A phenylalanine on a loop is the landmark of this site, which also takes in an arginine-bearing helix. The target is a Microbacteriaceae response regulator transcription factor, or possibly one domain of it. Nothing here was measured: structures and binding effects alike are predictions.

Target sequence: MHAPAFSRRAREAIARLGPPTSPRSPLSPLSPREAEVAELVGAGMTNREVAHRLFLSERTVENHVSNILQRLGLPNRAAVAAWVSRQHPA

Starting minibinder, 94 residues: SIYRERFDRELIEIIFLADKFSGGDEELFEKLVSNLIKIREVFYEGVKNEDFKEYVNDFMFYAKEKIKNEEQKKIYEEIKKAFELLIKINKESQ

Here is the predicted structure of the unmutated complex.
Amino acid sequence: MHAPAFSRRAREAIARLGPPTSPRSPLSPLSPREAEVAELVGAGMTNREVAHRLFLSERTVENHVSNILQRLGLPNRAAVAAWVSRQHPA
Amino acid sequence: SIYRERFDRELIEIIFLADKFSGGDEELFEKLVSNLIKIREVFYEGVKNEDFKEYVNDFMFYAKEKIKNEEQKKIYEEIKKAFELLIKINKESQ
């Protein structure tokens, strides 16, 4: 028998890969990661809360927020919420 | 596609490495796997290499913060090498 050396949890994780599904980012022109961060910032989350939600470092989130503001030409985080709201249908 | 098969094969190796890296920390393992699944989704979406690298860099920063011993550091370096291959696969698939 050529059972994999993986633990049960590793085999379960591999099973989660499943058939590919590829949702498009709804927040163009942002990168896919920036779009994820922008959604959460728009919902009022702090950098720490975003980091906990996405399993990222706070420093990583800080960098993404800075890039979002710069890329969108927005003055502050409050403006992100307004921008994000305009991107969602109905 | 041939790129998706190559990618998935290498990603599975990283899941194995994440299992060894996490040891008895079930929460850490789940967090790493969640990020790996997201990285696969990003690859399948066909994002440009610069955006793909952003996800890889985010993962590596997170994992680096979790290093507590020499064994984890060695595994971290193996994960880093595996991601270099995934980045190459993504670039070639463009």

That phenylalanine, target Phe55, met the binder's second and third helices. The binder's first two helices covered target Arg9 through Leu17, while its third lay against target Pro32, Arg33 and His64.

The first step was Ile15→Arg in binder helix 1, where isoleucine had rested against target Ala10, Ile14 and Leu17. Predicted affinity stayed about level, so isoleucine remained. The arginine touched target Phe6 instead, and binder Asp19 lost hydrogen bonds to target Ser7 and Arg9. The contacts don't explain why this cost so little.

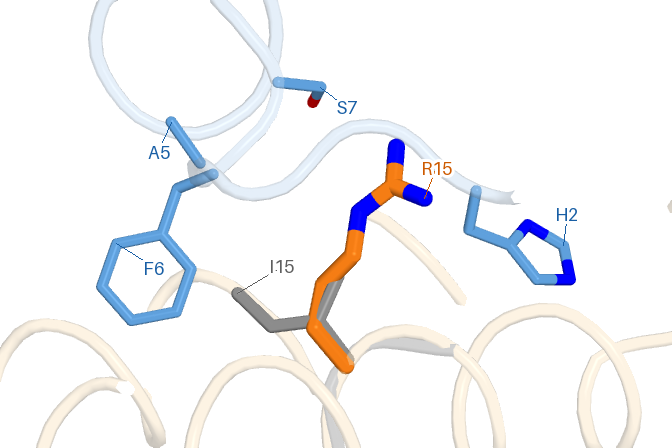
Ile15→Arg near target His2, Ala5, Phe6 and Ser7, with the old side chain overlaid in gray, the new one in orange and target residues in blue. The close-ups each come from a single predicted structure, whose polar contacts are dashed; the description keeps to bonds found in a majority of the models.

Arg40→His, in helix 2, replaced an arginine that hydrogen-bonded to the backbone of target Leu17 and Gly18. With it introduced, predicted binding improved greatly, and this became the best design so far. Histidine nestled against both residues without those bonds, while binder Glu45 moved from target Pro23 to Pro20. A compact ring may suit this loop better than a long, charged chain.

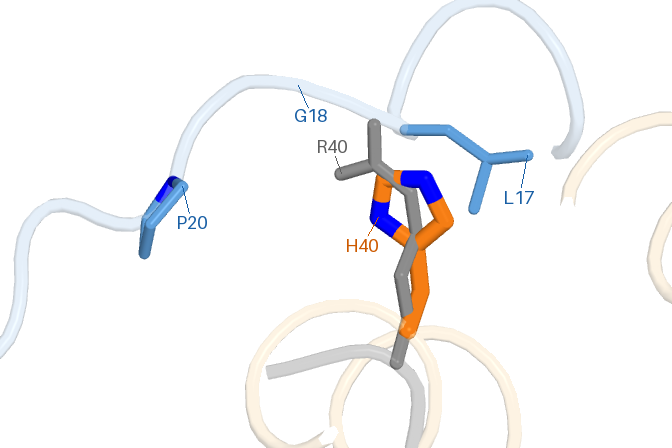
Arg40→His with target Leu17, Gly18 and Pro20.

Gly23→Glu and Tyr44→Val came together. The binder's loop glycine had made a backbone hydrogen bond to target Arg9, and the helix 2 tyrosine had touched target Pro20. The computed effect was unfavorable, and neither was kept. Both contacts survived; perhaps the loop preferred glycine's flexibility, or valine covered proline less well.

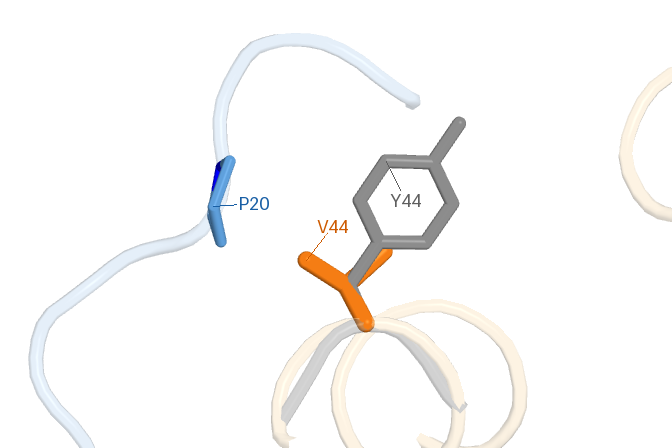
Tyr44→Val beside target Pro20.

Tyr55→Glu changed a helix 3 residue that lay against target Pro32, Arg33 and Glu36, hydrogen-bonding to Glu36 and the Arg33 backbone. The prediction came out strongly unfavorable. No reliable binding arrangement emerged, possibly because the ring was gone and a negative charge would face Glu36.

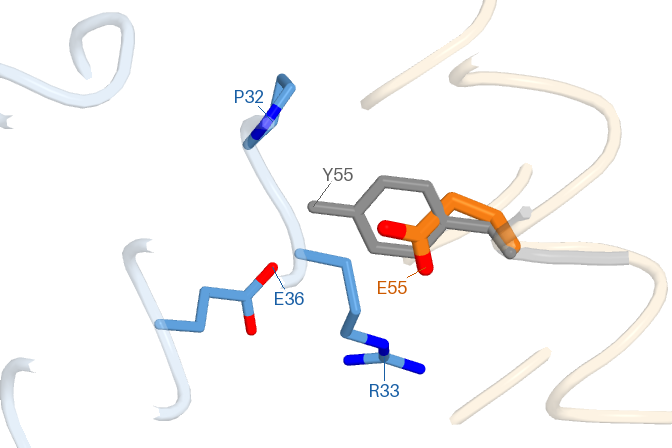
Tyr55→Glu laid onto the earlier pose, with target Pro32, Arg33 and Glu36.

The next step paired Asp51→Glu with Tyr62→His in helix 3. The aspartate had touched target Pro32, and the tyrosine target Phe55 and Leu56. Predicted affinity dropped sharply. Neither replacement held a lasting contact, the binder shifted, and its Ser34 left target Phe55. Losing tyrosine's hydrophobic cover is a plausible cause, but neither mutation was tried alone.

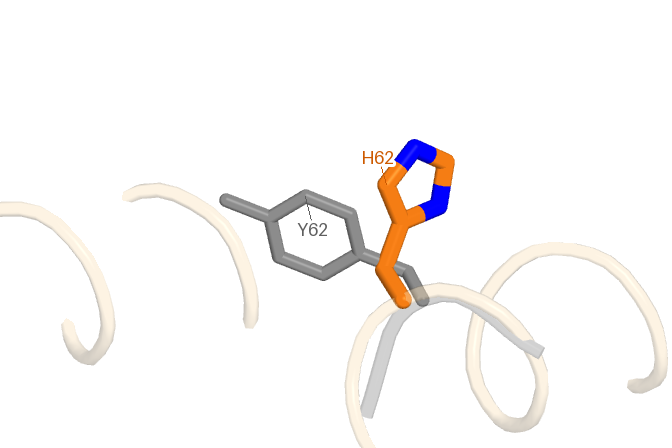
Tyr62→His, with the old binder laid onto the new pose.

Tyr55→Asn returned to the binder tyrosine that spanned target Pro32, Arg33 and Glu36. With asparagine in place, modelled binding was far weaker. The binder could not be placed with confidence, suggesting that a small, neutral hydrogen-bonding group could not stand in for the ring.

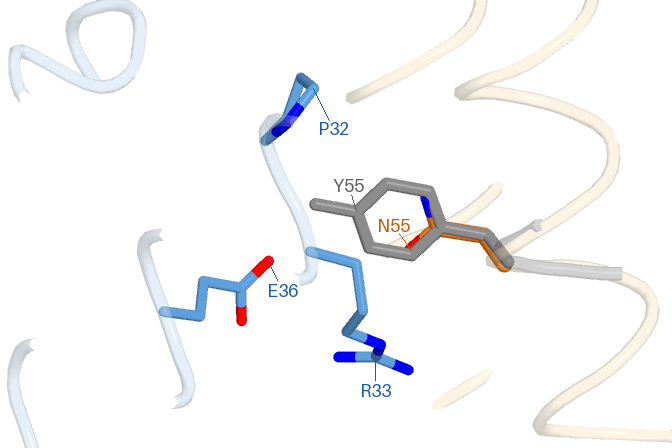
Tyr55→Asn laid onto the earlier pose, with target Pro32, Arg33 and Glu36.

Tyr55→Trp put a larger aromatic where tyrosine had bonded to target Arg33 and Glu36. Its predicted effect was strongly unfavorable, and no dependable pose was found. Taken together, the three replacements suggest that this spot needed tyrosine's particular shape and hydroxyl.

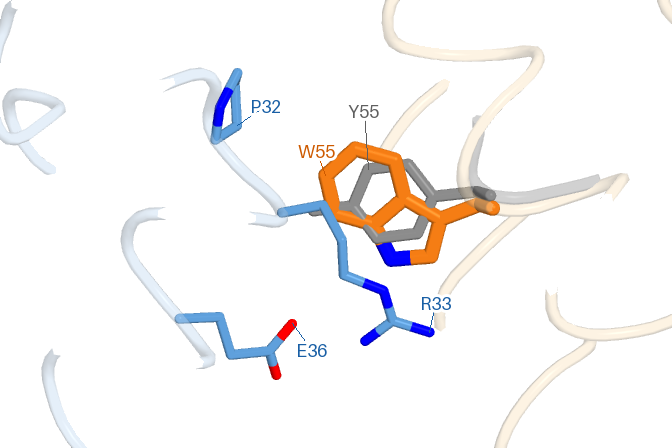
Tyr55→Trp with target Pro32, Arg33 and Glu36.

Phe16→Leu removed a helix 1 ring that, in the best design so far, touched target His2, Phe6, Ala10 and Ile14. The computed verdict was neutral, and phenylalanine stayed. Leucine reached only Phe6, so the other contacts probably added little.

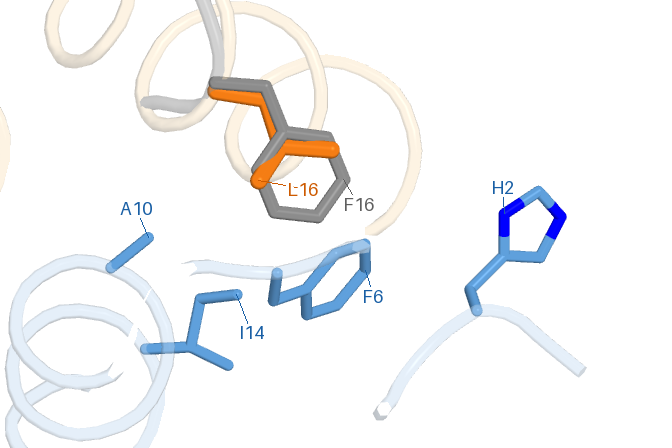
Phe16→Leu with target His2, Phe6, Ala10 and Ile14.

Phe16→Ile swapped the same ring, on the same target patch, for a beta-branched side chain. This left predicted affinity about as it was and was not adopted. Isoleucine also held only target Phe6, suggesting that a medium-sized hydrophobic residue was enough.

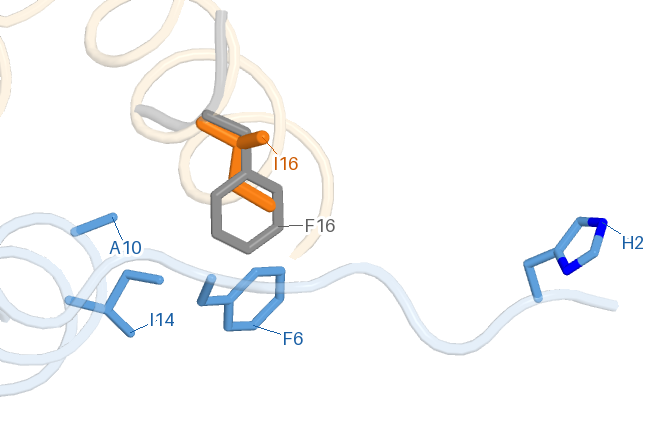
Phe16→Ile with target His2, Phe6, Ala10 and Ile14.

Phe29→Glu, in helix 2, replaced a ring lying on target Arg9 and Ala13. Once it was introduced, predicted binding weakened greatly, with no trustworthy pose. Although glutamate can pair with arginine, the alanine and the arginine's carbon chain probably needed nonpolar cover.

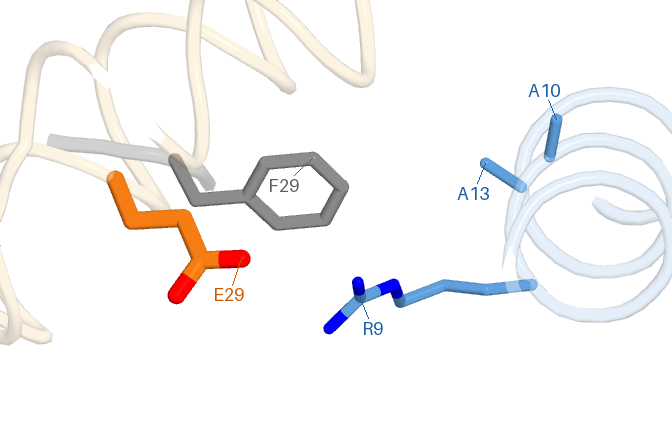
Phe29→Glu with target Arg9, Ala10 and Ala13.

Asp19→Arg reversed a charge in helix 1. The aspartate had hydrogen-bonded to target Ser7, touched Ala10, and held Arg9 through a salt bridge and a backbone hydrogen bond. The modelled effect was heavily unfavorable. The new arginine sat near target Arg9, and the binder shifted, losing helix 1 contacts with target Ile14 and Leu17. Repulsion likely pushed the helix aside.

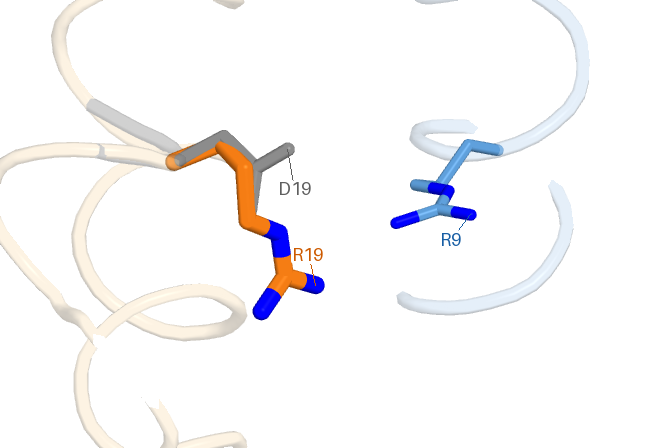
Asp19→Arg near target Arg9, with the old binder laid onto the new pose.

Glu41→Ser shortened a helix 2 residue that only grazed target Pro20. The prediction was neutral, so glutamate stayed. Serine brushed target Thr21, and binder Ile15 picked up target Ala13. Position 41 seemed to contribute little in this background.

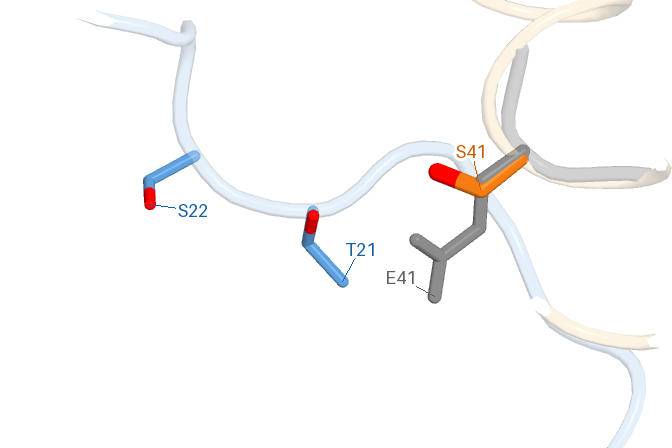
Glu41→Ser with target Thr21 and Ser22.

Asp58→Ser, in helix 3, removed a salt bridge to target Arg33, a hydrogen bond to His64 and packing against Leu56 and Thr60. Predicted affinity fell steeply, and the binder's placement became uncertain. Serine presumably lacked both the charge and the reach to link those partners.

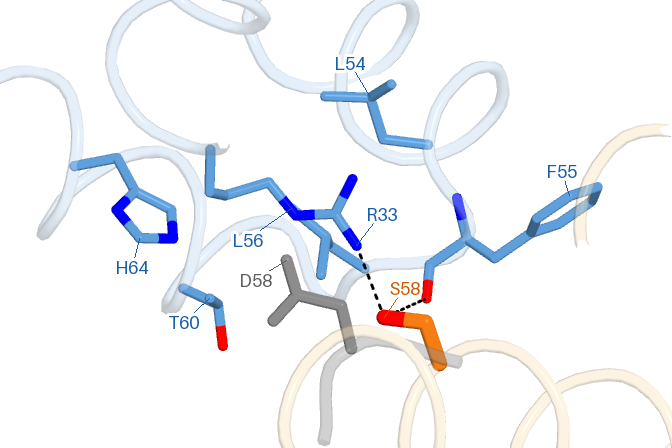
Asp58→Ser with target residues including Arg33, Leu56, Thr60 and His64.

Phe61→Leu changed a helix 3 residue that just skimmed target Thr60. With leucine there, expected binding stayed about the same, and the mutation was set aside. Leucine made the same faint contact, consistent with a position at the interface's edge.

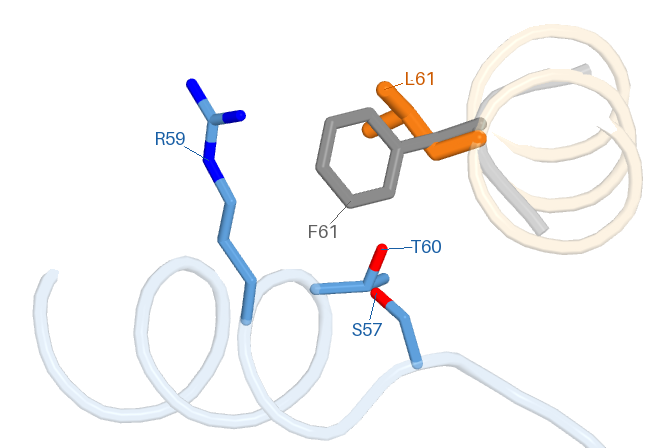
Phe61→Leu with target Ser57, Arg59 and Thr60.

Asn35→Met and Val47→Met shared a step. The helix 2 asparagine had hydrogen-bonded to the backbone of target Phe55, while the loop valine had scarcely reached target Arg24. Their computed effect was strongly unfavorable, with no convincing pose. Methionine cannot replace asparagine's hydrogen bond, a possible explanation, though the two mutations were never separated.

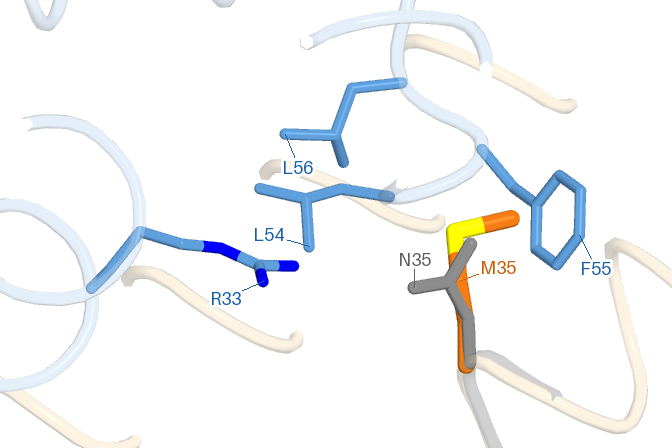
Asn35→Met laid onto the earlier pose, with target Arg33, Leu54, Phe55 and Leu56.

Phe61→Ile revisited the binder ring that skimmed target Thr60. The call on predicted binding was favorable, and Ile61 joined His40 in the best design so far. Isoleucine lightly touched target Ser57 and Thr60, while binder His40 lost target Gly18 and binder Glu45 lost target Pro20. These contacts don't explain the gain; since leucine was neutral, branching may have mattered more than size.

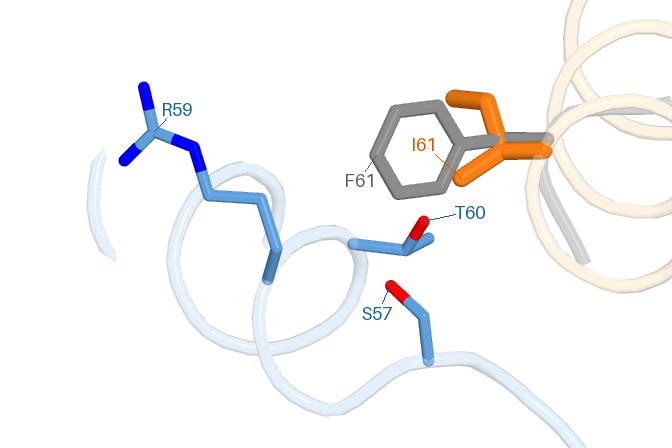
Phe61→Ile with target Ser57, Arg59 and Thr60.

Lys20→Leu and Lys38→Arg were made together. Binder Lys20, in helix 1, had no regular target partner; Lys38, in helix 2, formed a salt bridge with target Glu36 near the like-charged Arg24. Predicted affinity improved, and both were carried forward. Leu20 also lacked a steady partner, while Arg38 kept the bridge and lay against target Arg24 despite their shared charge. Binder His40 regained target Gly18. Arginine's broad, flat end may have helped, but so might leucine's effect on its own helix.

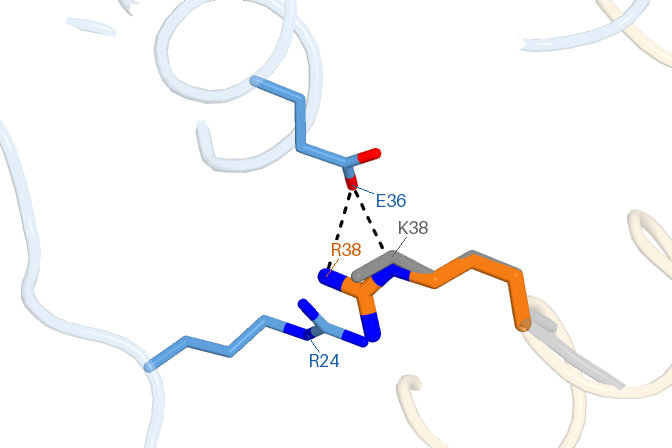
Lys38→Arg with target Arg24 and Glu36.

Glu41→Leu replaced a binder glutamate that by then formed a salt bridge with target Arg24. With this mutation, modelled binding was far weaker. Leucine settled on target Pro20, and binder His40 lost target Gly18. Serine had been tolerated before that bridge formed, so the acid may have become important for offsetting the neighboring arginines, or leucine's bulk may have disturbed the target loop.

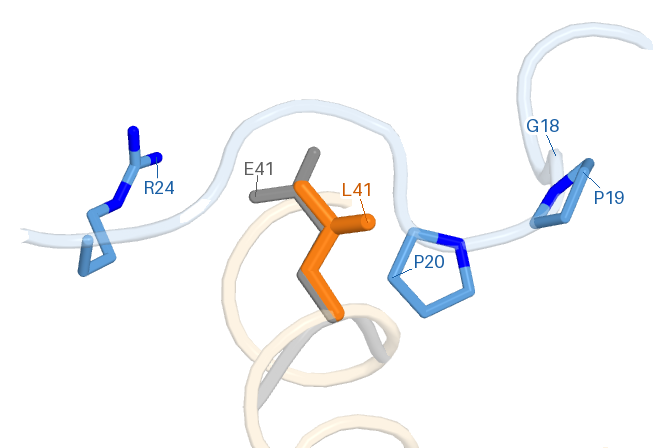
Glu41→Leu with target Gly18, Pro19, Pro20 and Arg24.

Asp58→Phe put a ring in place of the binder aspartate that linked target Arg33 and His64 and touched Leu56 and Thr60. The computed verdict was strongly unfavorable, and no reliable pose resulted. As serine had also fared badly, the carboxylate itself was probably what mattered.

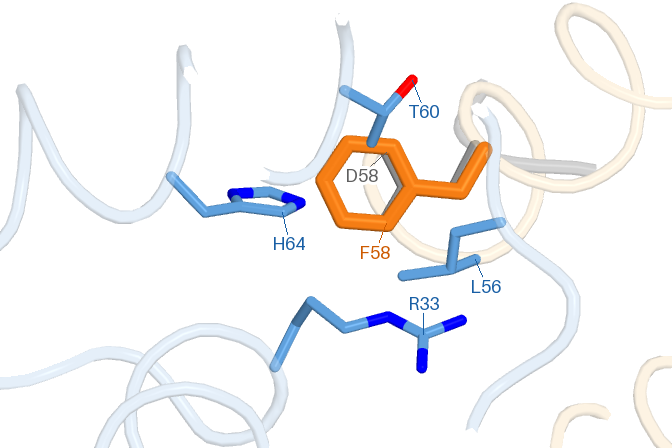
Asp58→Phe laid onto the earlier pose, with target Arg33, Leu56, Thr60 and His64.

The best design overall carried Lys20→Leu, Lys38→Arg, Arg40→His and Phe61→Ile. It was predicted to bind far better than the start, with a confidently modelled interface.

Its sequence: SIYRERFDRELIEIIFLADLFSGGDEELFEKLVSNLIRIHEVFYEGVKNEDFKEYVNDFMIYAKEKIKNEEQKKIYEEIKKAFELLIKINKESQ

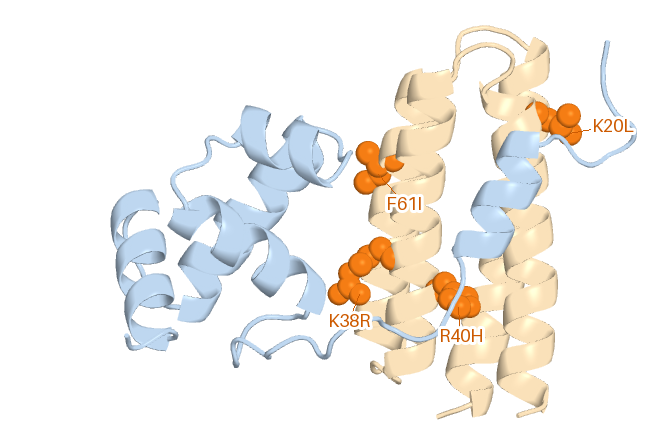
The whole final complex, with the target pale blue, the binder pale orange and side chains that differ from the start as orange spheres.

For this target, the predictions favor two acidic anchors on the binder: Asp19 facing target Ser7 and Arg9, and Asp58 facing target Arg33 and His64. They also favor tyrosine at binder position 55, against target Pro32, Arg33 and Glu36, and a nonpolar ring at 29 over target Arg9 and Ala13. Elsewhere on the binder, they prefer histidine to arginine at 40, isoleucine at 61, and Arg38 together with Leu20, with Glu41 kept to pair with target Arg24. Binder Asn35 and Tyr62 look worth preserving around target Phe55, as do Gly23 and Tyr44 at their own sites, though that evidence came from paired mutations. Binder position 16 accepted other hydrophobic residues, and 15 tolerated arginine. The predictions argue against removing or reversing the anchoring charges, putting an acid in place of binder Phe29, or assuming that a larger aromatic can replace binder Tyr55.